Fitting a nanobody to the helices of ribosomal protein uS9

The surface covered by this nanobody was a mostly helical patch where methionine, leucine and isoleucine side chains lay among acidic and polar ones. It belonged to the small ribosomal subunit protein uS9 from Methanosarcina acetivorans. Every structure and outcome here was computed, and none was measured in an assay.

Target sequence: MVKVVNSSGKHKTATARATVMKGTGKVRINKIPLELYTPELAMMKISEPLLIAGNDVVSGLDINVDVRGGGIIGQANAVRTAVARGIVEWTNDTAIRDNFAAYDRNLLVSDSRQKESKNFGGPGARAKYQKSYR

Starting nanobody: EVQLVESGGGLVQPGGSLTLSCAASGFYSSLYFDAWYRQAPGKKRELVAAIFPDGKIFYMDSVKGRFTISRDNAKNSVYLQMNSLRAEDTAVYYCARFSIGSIARGSWGQGTLVTVSS

Predicted starting complex, target first:
Amino acid sequence: MVKVVNSSGKHKTATARATVMKGTGKVRINKIPLELYTPELAMMKISEPLLIAGNDVVSGLDINVDVRGGGIIGQANAVRTAVARGIVEWTNDTAIRDNFAAYDRNLLVSDSRQKESKNFGGPGARAKYQKSYR
Amino acid sequence: EVQLVESGGGLVQPGGSLTLSCAASGFYSSLYFDAWYRQAPGKKRELVAAIFPDGKIFYMDSVKGRFTISRDNAKNSVYLQMNSLRAEDTAVYYCARFSIGSIARGSWGQGTLVTVSS
């Protein structure tokens, strides 16, 4: 069986969608490898959930993120949240969720100013734990 | 290439303290995430504490308030001050250094054993 997790993150007008699957530790944002992603501040922000989740977890995953809208830092925040949510859903590991929360309360929270309805019907999705605001 | 050497492990009673040191050598000019991990027999390796390049710090919940991570850039060293030690802290402790952007391309020390036992 092929497992795939889809997750999202929003920060102001930036919207990110992450696809998490079994792999070899490759992370790409808009097809750009993370280690080549610029500016350095954006790369550092996106790296946070990967580093907190740890090498043992991340080395077994491939993560592809599509991000649109907003500015560079807003996109980095949206991507950071999409990645963190994707890892939590993939692992279903409360220790990882707790570590993310211990690091930054807002890591798992989308920031959207639009009052839009939440998506329906995704595996494992729970509206109770999603926020949207700008 | 970066080489990491841990020291400071040993046997200590519950409630005691130890300071772990990690000396890095073989220098490379990159932004680093420095971390302490631990692994107890039969358990998964877990992240204990870490320092990001910008100075942000992470602690796992069970060690907050008891452990303090620090970094001395002049000595290229990372430390873990462990206070109020408990039996559950018994593990091999590893320091690790990872380049930002690529966690798979990091260096690990060989580990130092910490035993907390009455």

Numbering is sequential along each chain, with no antibody scheme. At the start, the binder's CDR1 loop placed L31 against target E40 and F33 against target L51. In CDR2, F52 lay on target E48, L51, I52 and Y103, while K56 formed a salt bridge with target E48. In CDR3, I100 covered target M43 and M44, and I103 met target L51, N55 and V58. Each variant was built on and compared with the best design so far, called the working design.

Where F52->H + D54->G + G101->R was made, predicted affinity fell steeply. Binder D54 had rested on target M44, and the backbone of binder G101 had hydrogen-bonded to target S47. The variant could not be placed reliably, so there were no new contacts to explain the loss.

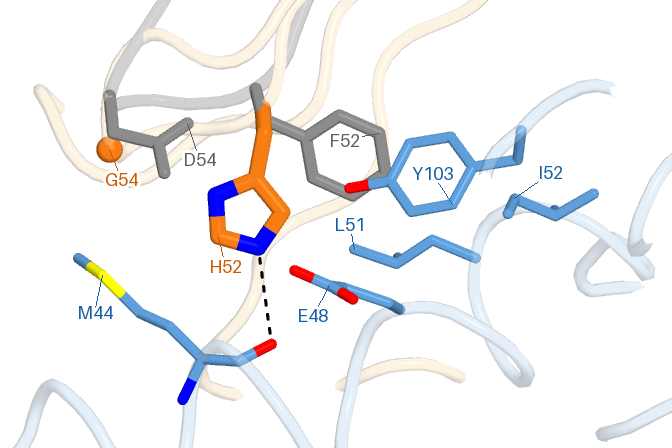
Binder F52->H + D54->G near target M44, E48, L51, I52 and Y103, with old side chains gray, new ones orange and target residues blue. In every panel, a dashed line is a polar contact in that particular model; the description keeps to bonds found in a majority of the models.

L31->K + I103->L + G106->T was predicted to weaken binding greatly. Binder K31 only grazed target E40, and T106 in CDR3 gained a hydrogen bond to target N55. Binder L103 met target L50 in place of isoleucine's partners, suggesting that side-chain shape mattered there.

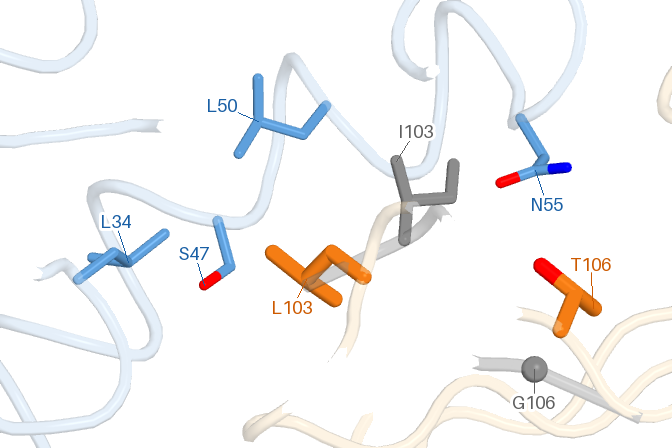
Binder I103->L + G106->T near target L50 and N55, with the old binder overlaid on the new pose.

In the F98->I + G106->T variant, the modelled interaction was weakened. In CDR3, I98 settled against target L51, which phenylalanine had only brushed, and binder T106 again hydrogen-bonded to target N55. These added contacts did not explain the decline.

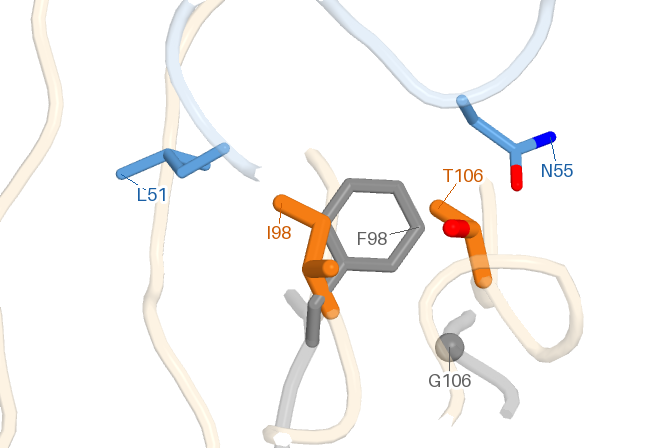
Binder F98->I + G106->T beside target L51 and N55.

L31->K + G106->T, when placed in the working design, shifted predicted binding unfavorably. Binder K31 formed a salt bridge with target E40 and T106 leaned on target N55, but framework K64 lost its hydrogen bond to the backbone of target A102. Exposed charge pairs often gain little over contact with water, which may have applied here.

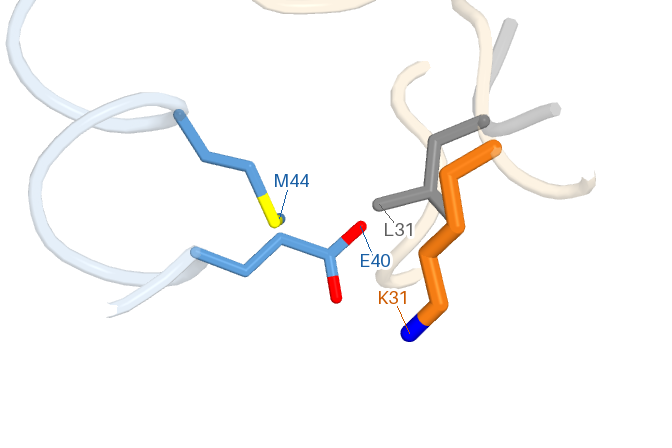
Binder L31->K beside target E40 and M44.

Where P53->Y + S102->D was made, computed affinity slipped. In CDR2, Y53 made fuller contact with target M44, while D102 in CDR3 lost serine's faint touch on target E35. Aspartate may have been unwelcome near that glutamate, though it was not tested alone.

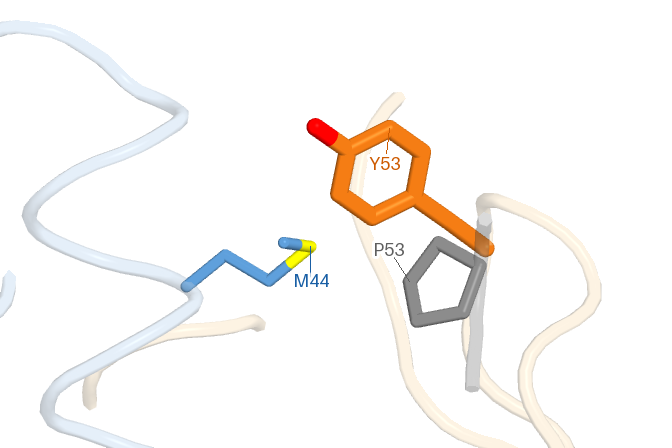
Binder P53->Y beside target M44.

The prediction for F33->V + I100->L was weaker binding. Binder V33 still met target L51, and L100 still covered target M43 and M44. The pose shifted, however, and binder I103 left target V58 while gaining contacts with target L50 and N55. The exchange offered no clear cause.

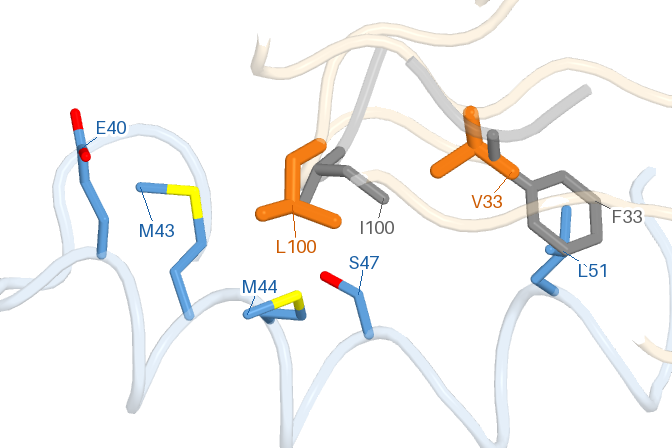
Binder F33->V + I100->L near target M43, M44 and L51.

In the F58->A + Y59->V + G101->Y variant, the predicted interaction was much weakened. In CDR2, A58 kept target Y103 but lost target N99, and position 59 stayed peripheral. Binder Y101 lay against target E35 and M43, and I100 came off target M44 in a shifted pose. A ring in place of glycine may have displaced the loop.

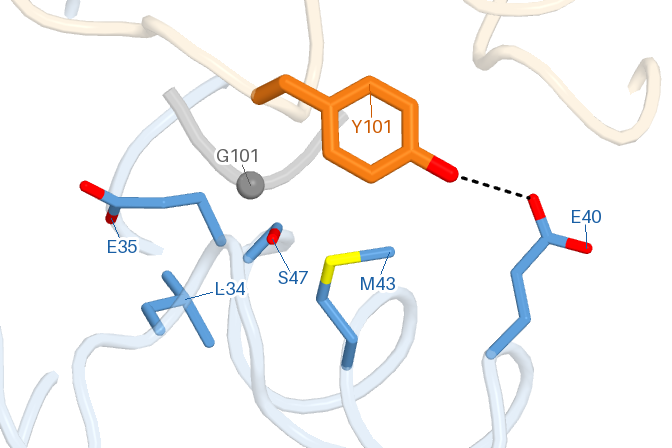
Binder G101->Y near target E35, M43 and S47.

L31->K + D54->N + F58->I, introduced together, shifted predicted binding favorably and became the working design. Binder K31 only skimmed target E40, N54 stayed on target M44, and I58 held target Y103 but not N99. The pose moved, letting framework Y37 hydrogen-bond to the backbone of target L51 and framework K44 pair with target D93. Removing a negative charge near an acidic surface may have helped, but no single mutation could be credited.

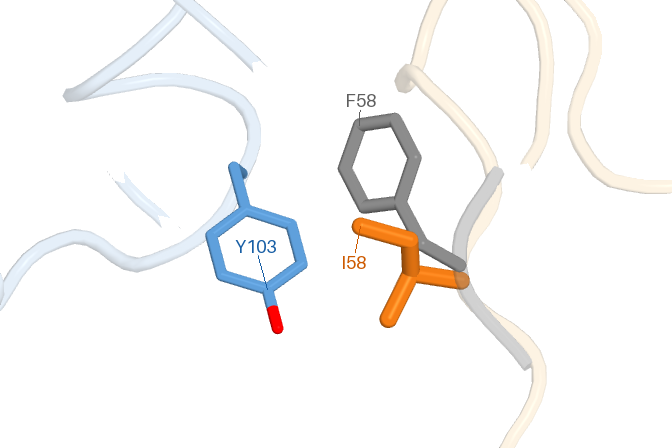
Binder F58->I beside target Y103, with the old binder overlaid on the new pose.

Where K56->V + R105->T was made, expected affinity dropped. Binder position 105, in CDR3, remained at the fringe of target N55. Valine could not keep lysine's salt bridge to target E48, and another between framework R45 and target D56 also disappeared. Lost charge pairing was a plausible cause.

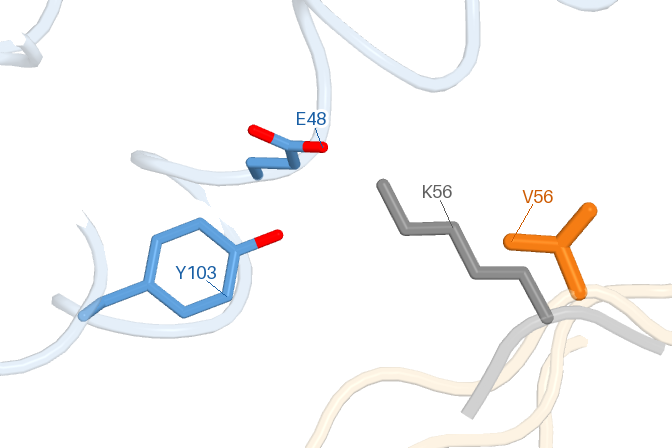
Binder K56->V near target E48 and Y103.

G101->L + R105->L was predicted to weaken binding sharply. Binder G101 had lightly touched target L34, E35 and M43; leucine brushed only E35, and binder L105 found no lasting partner. The salt bridges to target E48 and D56 broke, suggesting a disturbance that spread beyond CDR3.

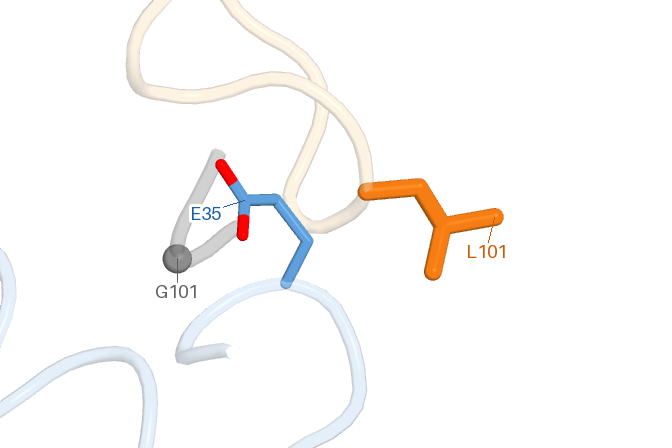
Binder G101->L near target E35, with the old binder overlaid on the new pose.

In the F33->V + G101->K variant, the computed interaction was greatly weakened. Binder V33 kept target L51 but lost the contact phenylalanine now made with target S47. Binder K101 reached target E35 without forming a salt bridge, and I103 lost its backbone hydrogen bond to target N55. A complementary charge apparently was not enough.

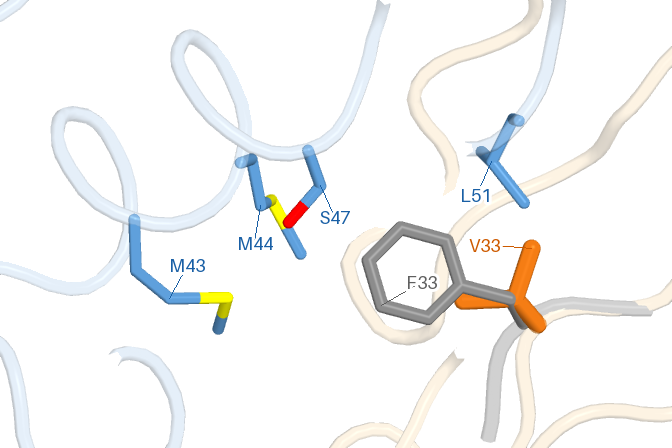
Binder F33->V near target S47 and L51.

F33->K + G101->H, placed in the working design, shifted modelled binding far downward. Binder K33 scarcely reached target S47 and L51, trading a hydrophobic ring for a charge that is costly to bury. Binder H101 hydrogen-bonded to the backbone of target E35, seemingly too little compensation.

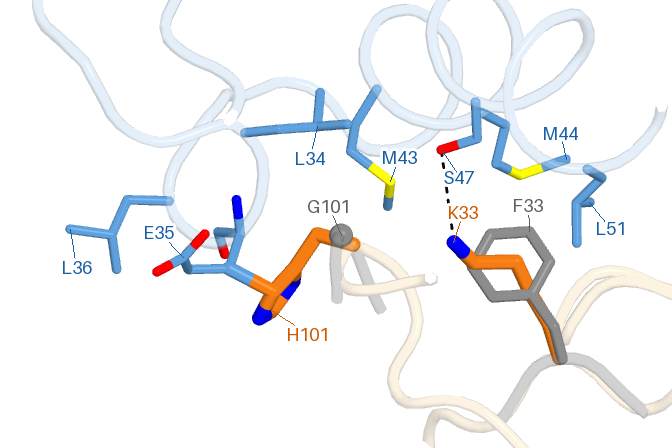
Binder F33->K + G101->H near target E35, S47 and L51.

Where I58->V + I103->T was made, predicted affinity plunged. Binder V58 still met target Y103. Binder T103 kept the backbone hydrogen bond to target N55 but gave up packing against target L50 and L51. The smaller, more polar threonine probably suited those leucines poorly.

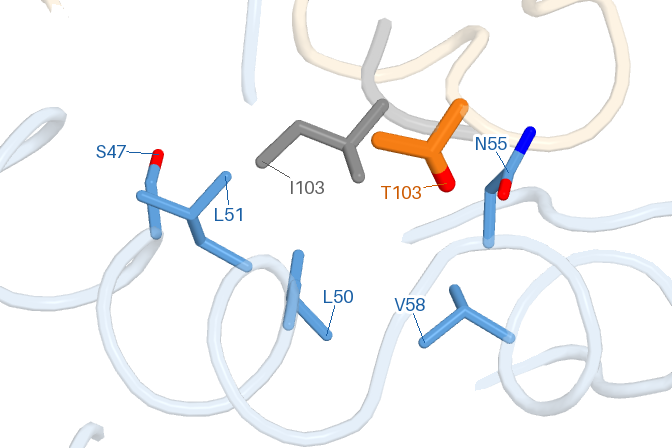
Binder I103->T near target L50, L51 and N55.

F33->V + I100->L, tried again, was predicted to strengthen binding and was carried forward. Binder V33 kept target L51 while releasing S47, and binder L100 added target M44 to isoleucine's contacts with E40 and M43. The same pair had hurt the starting design, so its value apparently depended on the mutations adopted since, perhaps through the altered pose.

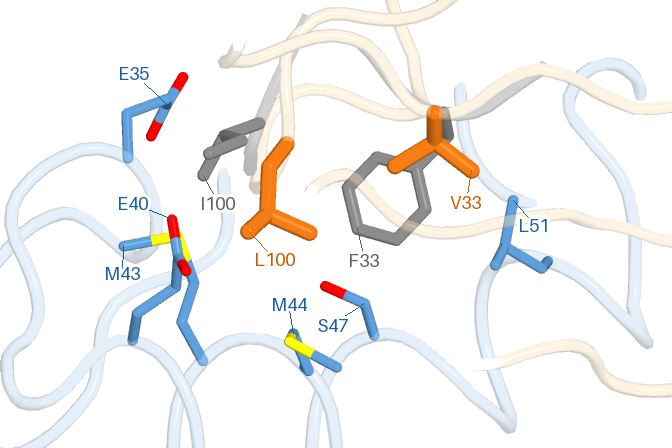
Binder F33->V + I100->L near target E40, M43, M44 and L51.

In the K56->R + G101->A + S102->N variant, the modelled interaction was far weaker. Binder R56 kept the bridge to target E48 but came close to the positive target K45. Binder A101 pressed on target E35, N102 lost touch with it, and I103 lost its hydrogen bond to target N55. Either repulsion or crowding could have contributed.

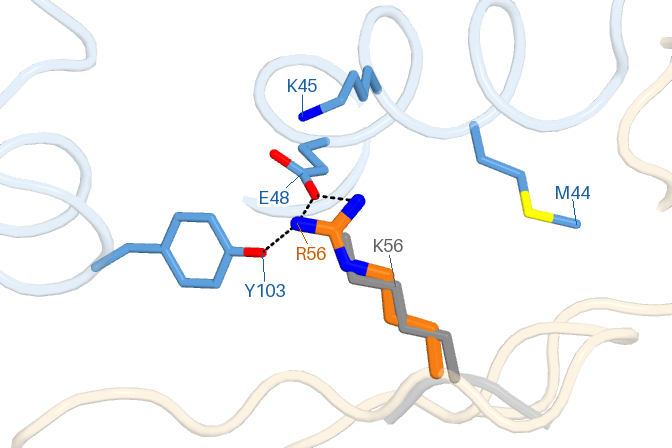
Binder K56->R near target M44, K45 and E48.

K56->Q + G101->M + S102->N, added to the working design, shifted predicted binding very unfavorably. The binder's neutral Q56 gave up the bridge to target E48, M101 lay on target E35, and N102 had no stable contact. Binder L100 came away from target E40 and M44, again suggesting that a side chain at 101 unsettled CDR3.

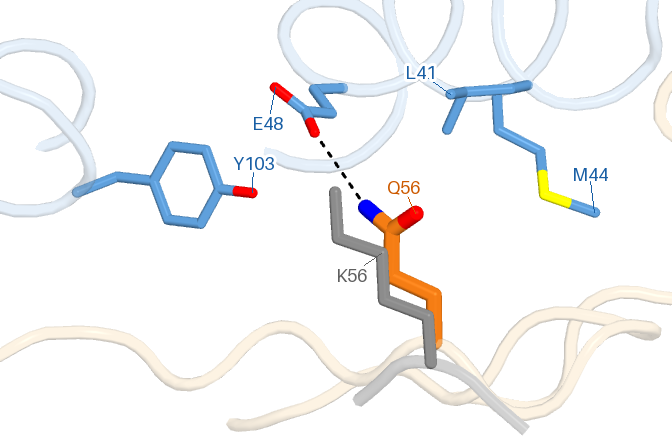
Binder K56->Q near target L41, M44 and E48.

Where S102->N + G106->T was made, predicted affinity climbed, and both mutations were kept. Binder N102 grazed target E35 as serine had, while T106 rested on target N55, where glycine had offered nothing steady. Binder Y37 and I103 gained target G54, and A50 met target L51 as V33 and I103 left it. Both mutations had appeared in losing variants, so any benefit from either probably depended on its surroundings.

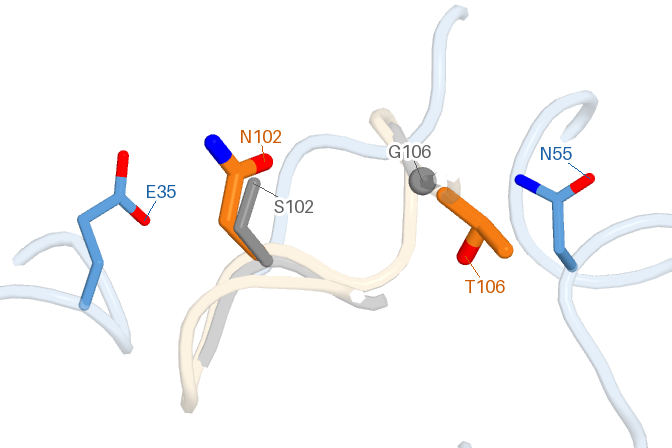
Binder S102->N + G106->T near target E35 and N55.

That variant was the best overall, with far better predicted binding than the start. It carried L31->K + F33->V + D54->N + F58->I + I100->L + S102->N + G106->T.

Final nanobody: EVQLVESGGGLVQPGGSLTLSCAASGFYSSKYVDAWYRQAPGKKRELVAAIFPNGKIIYMDSVKGRFTISRDNAKNSVYLQMNSLRAEDTAVYYCARFSLGNIARTSWGQGTLVTVSS

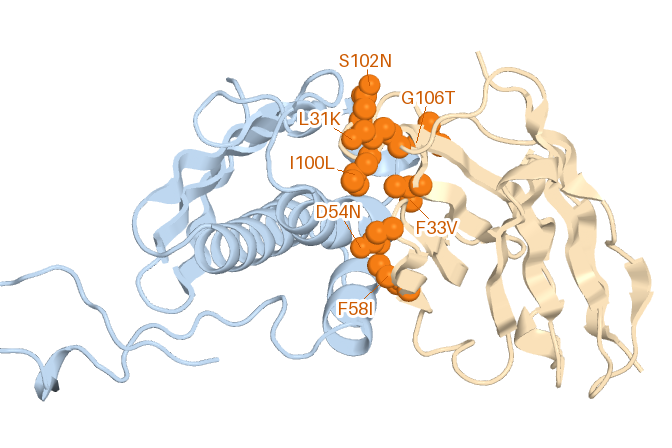
The final complex, with the target pale blue, the binder pale orange and side chains that differ from the start as orange spheres.

The predictions favored a hydrophobic center on the binder: L47, A50, F52 and F98 around target L51, leucine at 100 over target M43 and M44, and isoleucine at 58 on target Y103. They also favored isoleucine at 103, against target L50 and V58. Around this center, binder K56, K44 and R45 supplied positive charges for target E48, D93 and D56, respectively. Binder Y37 hydrogen-bonded to the backbone of target L51, while target N55 took hydrogen bonds from binder W108 and the CDR3 backbone, with T106 alongside.

Above all, the predictions favored keeping glycine at binder position 101. Every variant with a side chain there, even alanine, fared far worse, although each carried other mutations too. With the same caveat, they argued against replacing binder K56 or I103, or putting a charge at 33. Modest changes of shape elsewhere were worth retrying once the pose had moved, and extra contacts alone were a poor guide to predicted binding.